Researcher: The target is a JAB domain-containing protein from Anaerolinea, possibly just one domain of it: MRFPEDMVEQILNHMQGNLQEERCGLIGGVNGEAHLFLPITNILHSPTRFRMDASEQWQAFQTFEAQGLELMAIVHSHPNGPSVPSPTDLAEFAYPGVLYLIAAPTAEGWQLRGFWLDEGQIREEGLEISRNASS

The starting nanobody, numbered sequentially along its chain, is: QVQLQESGGGLVQAGGSLRLSCAASGISIRGNFMAWYRQTPGKQRERIAIIDVGGYAAYVDSVKGRFTISRDDAKNTMYLQMNSLIPEDTAVYYCNLLAFIRGRMKQFWGRGTQVTVSS

Folding the sequences together gives this model.
């Protein structure tokens, strides 16, 4: 699963925009390569749970379709850690077969980690971060 | 072949209520987003309510508090309960389904049902 460096920076900047709540978004891609990050409002405004706004999700899916992209990943923040999916994340996931990204602080700054969630099990996916695609 | 069929439209007095149904065939609504649109003559279709895969709903301001979208995945049917109707709600109402098919999003539309609210 490959992510442009500037997209990772965009994601982490968005996730740090309010440390009093989990923040979230959707990633469109094709052939395991991320092409578009769309931030989505967390309607719960909670530091420990998120629920993406349904209208914004709908618009994001239409944008992905218009650009020939698939839903590749869901991303949200854990502003107080840990950098892995929580029991709540496992219980409340809505899109099986989609990569889950967690953005969380570490001693070396905010970092992004990816996971597959399957029937209560977690498998970490190593993220390949690449130099920005040329226009 | 995927088909969406709206029903429950008709003529109603202002202040009254209607319940619209959208029955799906050829596809399961489970795991898919569903929406209601409406259209008055000469205007573009407006999405007025949406319900996600987990049952969370969102509404435009003009119907919020009066309309309720719901889904019954076992009956493969979506509903719109419309209360406190006003003449401005007069429109053709369309069912919309947004499906994930092999990672791609595809939309399906019903043929529409007329709702007419008289003063």
């Amino acid at each position: 699963m490959r992510f442009p460096e500037d997209m990772v920076e965009q994601i982490l900047n968005h996730m740090q925009g309010n440390l009093q709540e989990e923040r979230c978004g959707l990633i469109g891609g094709v052939n395991g390569e991320a092409h578009l990050f769309l931030p989505i409002t967390n309607i719960l405004h909670s530091p420990t749970r998120f629920r993406m706004d349904a209208s914004e999700q709908w618009q994001a899916f239409q944008t992905f379709e218009a650009q020939g992209l698939e839903l590749m990943a869901i991303v949200h923040s854990h502003p107080n850690g840990p950098s892995v999916p929580s029991p709540t994340d496992l219980a409340e996931f809505a899109y099986p077969g989609v990569l889950y990204l967690i953005a969380a602080p570490t001693a070396e700054g905010w970092q992004l980690r990816g996971f597959w969630l399957d029937e209560g099990q977690i498998r970490e996916e190593g993220l390949e971060i690449s130099r920005n695609a040329s226009s | 072949q995927v088909q969406l069929q709206e029903s429950g439209g008709g003529l109603v007095q202002a202040g009254g209520s209607l319940r619209l149904s959208c029955a799906a065939s050829g596809i399961s609504i489970r795991g898919n987003f569903m929406a209601w649109y409406r259209q008055t003559p000469g205007k573009q279709r407006e999405r007025i309510a949406i319900i996600d895969v987990g049952g969370y709903a969102a509404y435009v301001d003009s119907v919020k508090g009066r309309f309720t979208i719901s889904r019954d995945d076992a009956k493969n049917t979506m509903y719109l309960q419309m209360n406190s109707l006003i003449p401005e709600d007069t429109a053709v109402y369309y069912c919309n389904l947004l499906a994930f098919i092999r990672g791609r999003m595809k939309q399906f539309w019903g043929r529409g049902t007329q709702v007419t609210v008289s003063s």

Modeller: Every structure and outcome here is a computed prediction, not a measurement of binding.

Researcher: What do I50V, D52Y and R104Y do? In the binder's CDR2, I50 rests on target A54 and W58, and D52 grazes target R51, A54 and Q57. R104, in CDR3, lies against target E70.

Modeller: This candidate is predicted to be very harmful. It has no reliable binding pose, so the damage cannot be traced to one mutation.

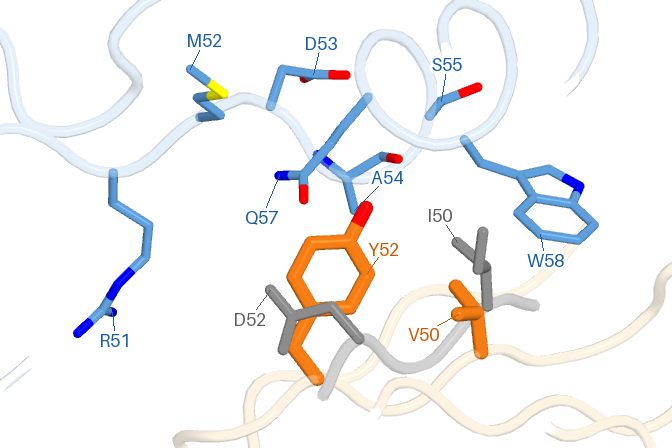
D52Y and I50V near target R51, A54, Q57 and W58, with old side chains gray, new ones orange and target residues blue. Here and below, any dashes link polar atoms that lie close in one sampled model; only those that persist from model to model count as bonds in the text.

Researcher: And F33V alone? That CDR1 ring sits against Q57, W58 and F61 on a target helix.

Modeller: It is predicted to be harmful, and the docking becomes uncertain. Valine is probably too short to cover the aromatic surface that phenylalanine reaches.

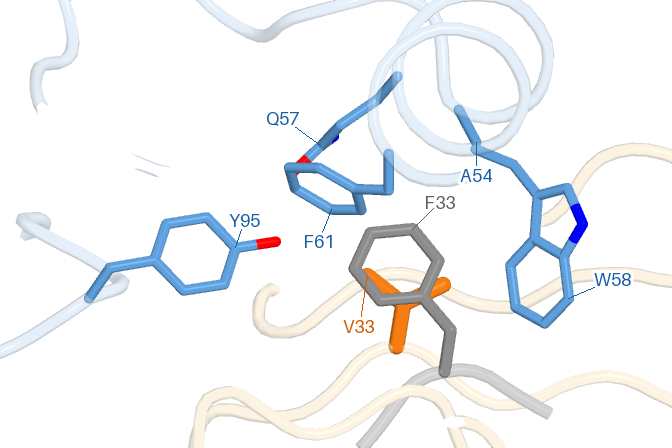
F33V beside target Q57, W58 and F61.

Researcher: How about G55F with R104Q? G55, in CDR2, has no lasting contact, while R104 meets target E70.

Modeller: The pair is predicted to be harmless but brings no gain, so the starting design remains the reference. F55 finds no steady partner and Q104 only brushes E70, suggesting that the arginine's contact is dispensable here.

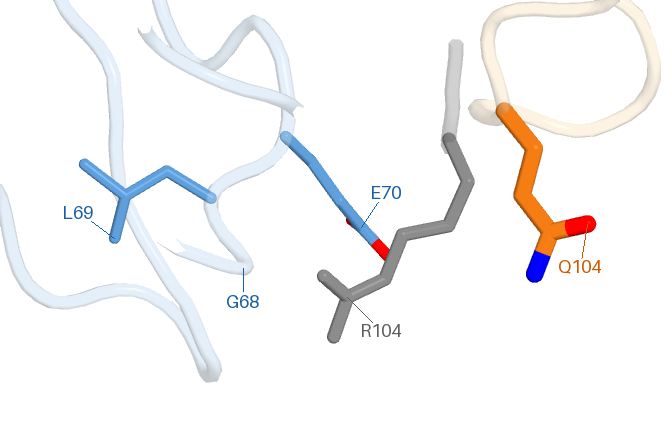
R104Q near target G68, L69 and E70.

Researcher: Take F33W, D52Y and Y56W. F33 covers target Q57, W58 and F61, D52 grazes the target near R51, and Y56 in CDR2 leans on target I43, R51 and A54.

Modeller: Together they are predicted to be severely harmful, leaving no trustworthy pose. Three larger side chains may crowd the interface, though none is tested separately.

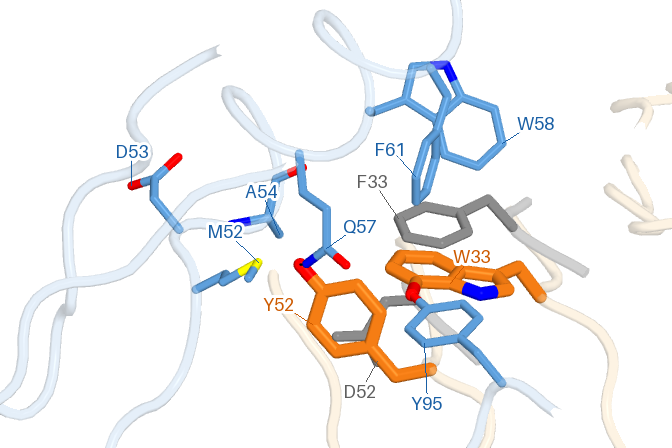
F33W and D52Y near target A54, Q57, W58 and F61.

Researcher: What about M105P in CDR3, where methionine touches target F61?

Modeller: That is predicted to be helpful, and it becomes the reference. Proline keeps F61 and adds target E65. Its compact ring may fit well against the helix while stiffening the binder's loop.

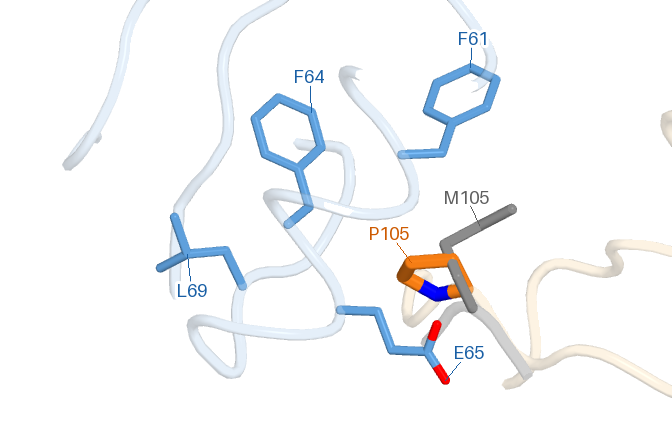
M105P beside target F61 and E65.

Researcher: Then F100I? This CDR3 phenylalanine contacts target F61, L71 and Y95.

Modeller: The swap is predicted to be harmless, with little net change, and is not kept. Isoleucine holds F61 and Y95 but not L71. Binder V53 also loses target A94, and P105 loses E65. Apparently this hydrophobic patch does not require a ring.

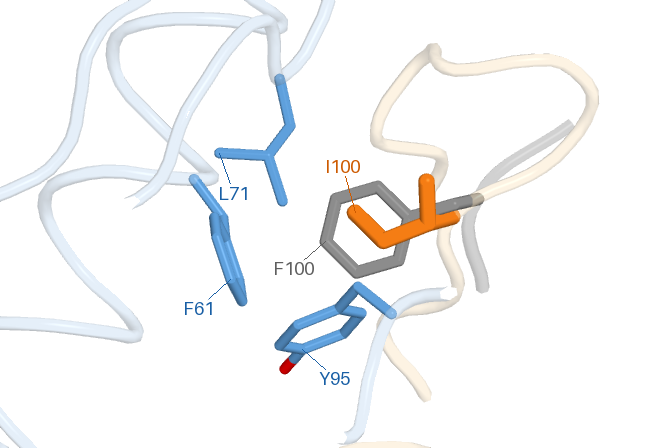
F100I among target F61, L71 and Y95.

Researcher: Suppose F100Y comes with Q107I. F100 occupies that same patch, and Q107 in CDR3 skims target W58, Q62 and E65.

Modeller: This combination is predicted to be strongly harmful, and no dependable pose emerges. Burying tyrosine's hydroxyl could be costly, but the isoleucine could equally be responsible.

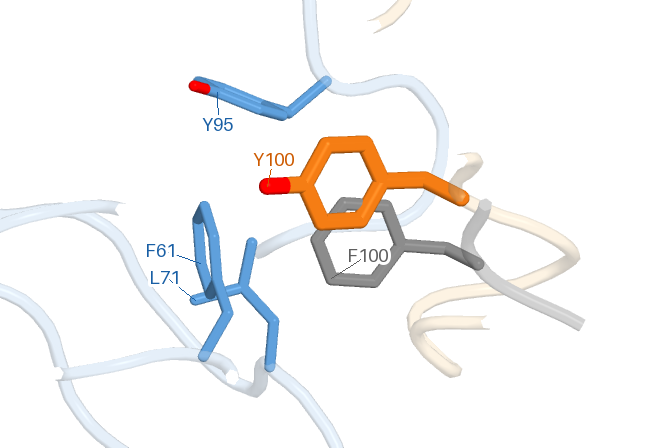
F100Y among target F61, L71 and Y95.

Researcher: What of G54D with F100L? G54 in CDR2 has no steady partner, and F100 touches target F61, L71 and Y95.

Modeller: These are predicted to be helpful, and both enter the reference. D54 forms a salt bridge with target R51, while L100 keeps L71 and Y95. Binder R104 gains a hydrogen bond to the target's G68 backbone, although the V53 contact with A94 and the P105 contact with E65 go. The new charge pair is a plausible reason, but its share is unknown.

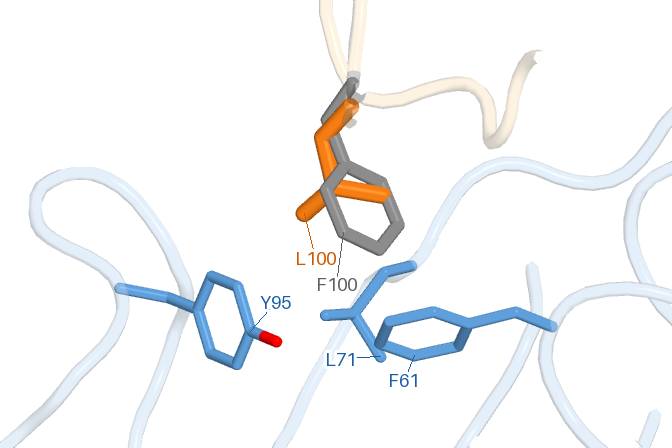
F100L beside target F61, L71 and Y95.

Researcher: Consider M34L, V53P and G103R. M34 in CDR1 grazes target W58, V53 in CDR2 grazes target A94, and G103 in CDR3 makes a backbone-to-backbone hydrogen bond with target L71.

Modeller: The trio is predicted to be helpful and is carried forward. R103 preserves that bond, lies against target E70 and V98, and forms a salt bridge with E70. L100 regains F61. With L34 still marginal and P53 lacking steady contact, the arginine is the most visible explanation, though the others could shape the binder.

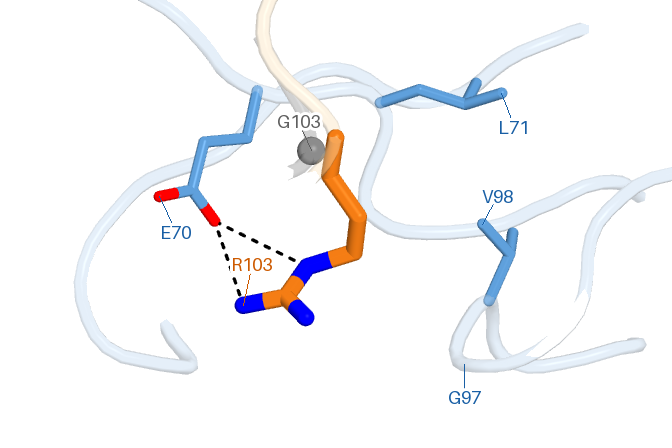
G103R near target E70, L71 and V98.

Researcher: How do L98G and A99K fare in CDR3? L98 presses on target W58 and F61, while A99 has no regular contact.

Modeller: They are predicted to be helpful, giving a new reference. Both new residues merely brush W58, but contacts shift elsewhere. Framework R47 trades its packing on W58 for a hydrogen bond to the target's S55 backbone. R104 switches its salt bridge from E70 to E65, and R103 packs against L71 as L100 leaves it. Perhaps the loop settles differently, but the cause is unclear.

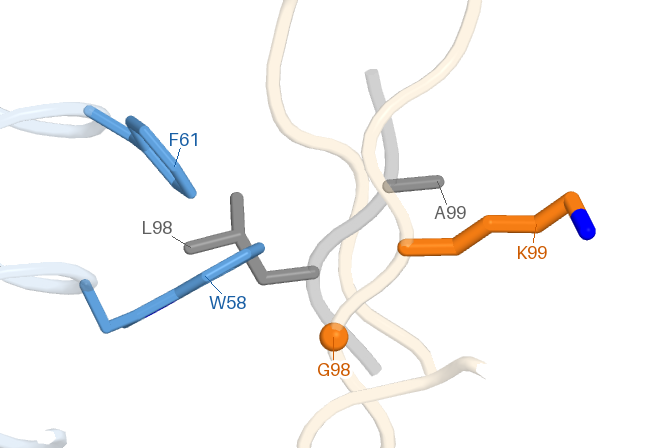
L98G and A99K near target W58 and F61.

Researcher: And D54S with R103F? D54 pairs with target R51. R103 pairs with target E70, touches V98, and both packs and hydrogen-bonds with L71.

Modeller: This candidate is predicted to be harmless, about level with the reference, which stays. Both salt bridges vanish, and S54 hardly reaches R51. F103 retains the backbone bond and covers target L71, G97 and V98, so hydrophobic packing may offset the lost charges.

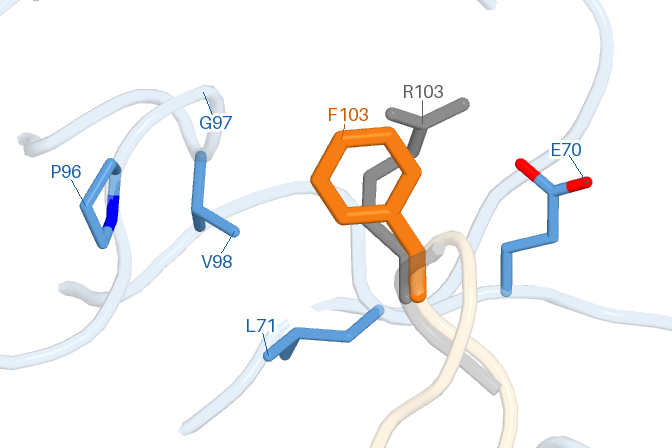
R103F near target E70, L71, G97 and V98.

Researcher: What happens with Y56M alone? The tyrosine now rests on target I43 and R51.

Modeller: It is predicted to be very harmful, even though methionine touches both. D54 stops packing on R51, R47 loses its bond to the S55 backbone, and R103 stops packing on L71. Regained contacts from L100 to L71 and R104 to E70 do not compensate. The flat ring may brace R51 in a way a flexible chain cannot.

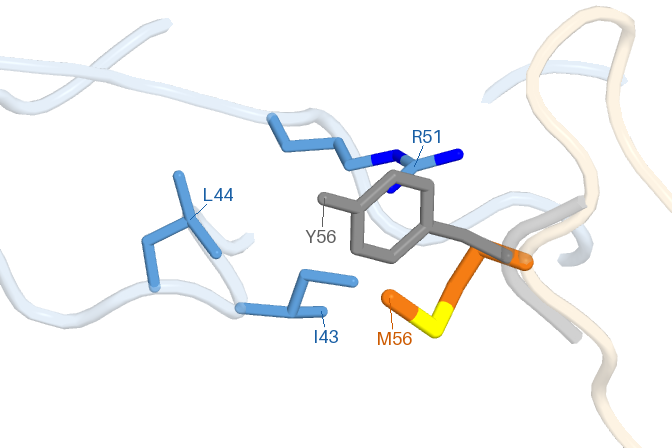
Y56M beside target I43 and R51.

Researcher: Now D54S with L100R? D54 has its salt bridge to target R51, and L100 sits on target F61 and Y95.

Modeller: The pair is predicted to be highly harmful. S54 hydrogen-bonds to R51 and R100 still touches F61 and Y95, but R103 loses its backbone bond to L71 and its packing on L71 and V98. Since D54S is tolerated alongside R103F, the likelier cause is a charge pushed into the hydrophobic patch.

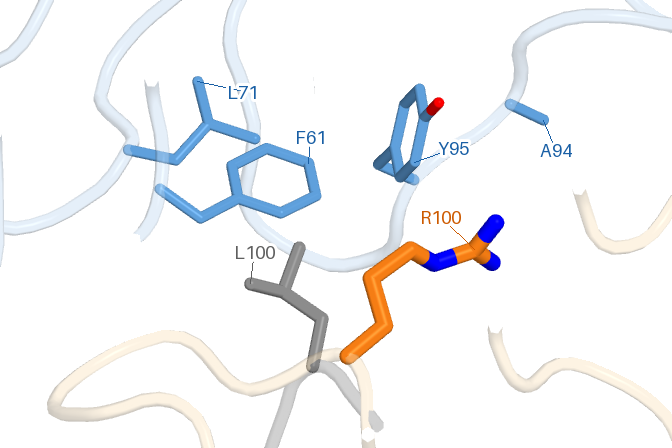
L100R among target F61, L71 and Y95.

Researcher: What about F33L, Y56L and R104T? F33 contacts target A54, Q57, W58 and F61, Y56 contacts target I43 and R51, and R104 pairs with target E65 while touching E70.

Modeller: A credible pose disappears, and the set is predicted to be very harmful. That fits the single mutations removing the rings at 33 and 56, although threonine may contribute too.

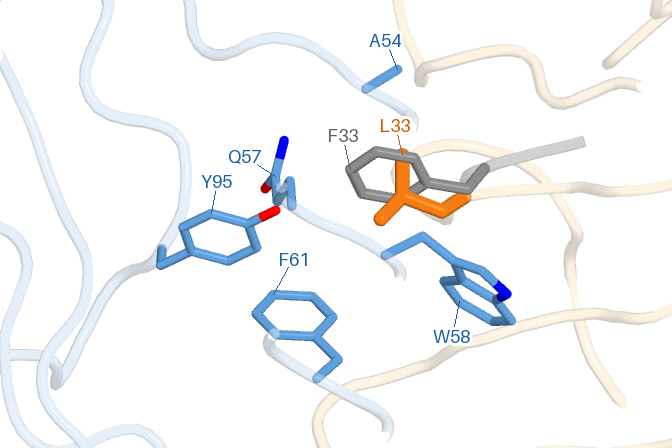
F33L beside target A54, Q57, W58 and F61.

Researcher: And K99Y with R103I? K99 skims target W58, while R103 engages target E70, L71 and V98.

Modeller: These are predicted to be harmful. Y99 stays peripheral, and I103 only packs on L71, without the salt bridge or backbone bond. Glycine, arginine and phenylalanine all make that bond, so isoleucine's branching near the backbone may disturb it, though Y99 is not excluded.

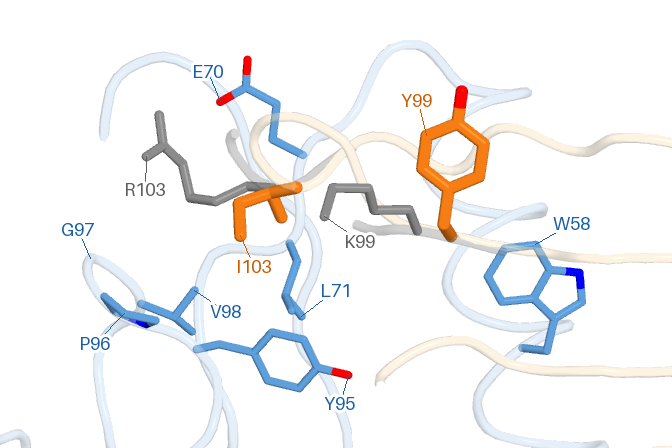
R103I and K99Y near target W58, E70, L71 and V98.

Researcher: Take A58G, R104Y and P105A. Binder A58 in CDR2 grazes target D53 and S55, R104 meets target E65 and E70, and P105 lies along target W58, F61, Q62 and E65.

Modeller: This candidate is predicted to be strongly harmful. G58 has no lasting contact, Y104 touches target L69 and E70 but loses the salt bridge, and A105 keeps only W58 and F61. A looser loop with less grip on the helix could explain it, but the effects cannot be separated.

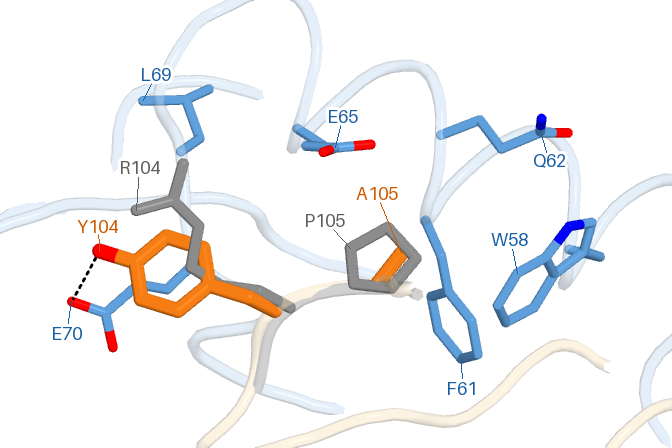
P105A and R104Y near target W58, F61, Q62, E65, L69 and E70.

Researcher: Which design is best overall?

Modeller: The reference carrying M34L, V53P, G54D, L98G, A99K, F100L, G103R and M105P. It is predicted to be far better than the start, with a confidently modelled interface: QVQLQESGGGLVQAGGSLRLSCAASGISIRGNFLAWYRQTPGKQRERIAIIDPDGYAAYVDSVKGRFTISRDDAKNTMYLQMNSLIPEDTAVYYCNLGKLIRRRPKQFWGRGTQVTVSS

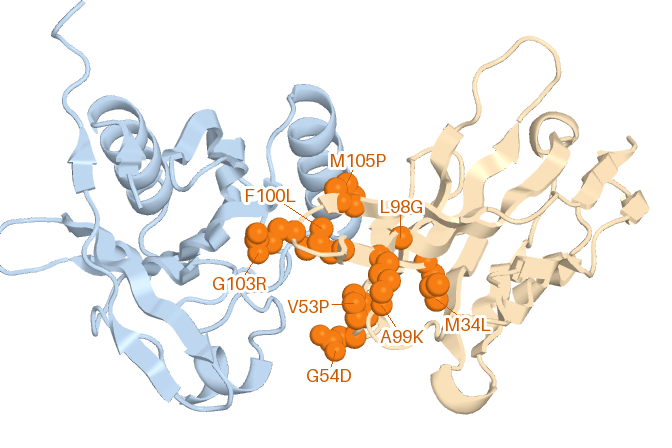
The whole final complex, with the target pale blue, the binder pale orange and side chains differing from the start as orange spheres.

Researcher: So what does this target want from a binder?

Modeller: The predictions favor covering the target helix around W58 and F61 with binder F33, I50 and P105, supported by R47 and Q107. They favor an aromatic Y56 against target I43 and R51, and a nonpolar residue such as leucine at 100 against F61 and Y95. Position 103 does best keeping its backbone bond to target L71, with arginine or phenylalanine supplying side-chain contact. Around the edge, binder D52 and D54 pair with target R51, R103 with E70, and R104 with E65, though not every salt bridge appears essential.

The clearest things to avoid are valine at 33 and methionine at 56. Tyrosine at 52 or 104, arginine or tyrosine at 100, and isoleucine at 103 are also suspect, but each is seen only alongside other mutations.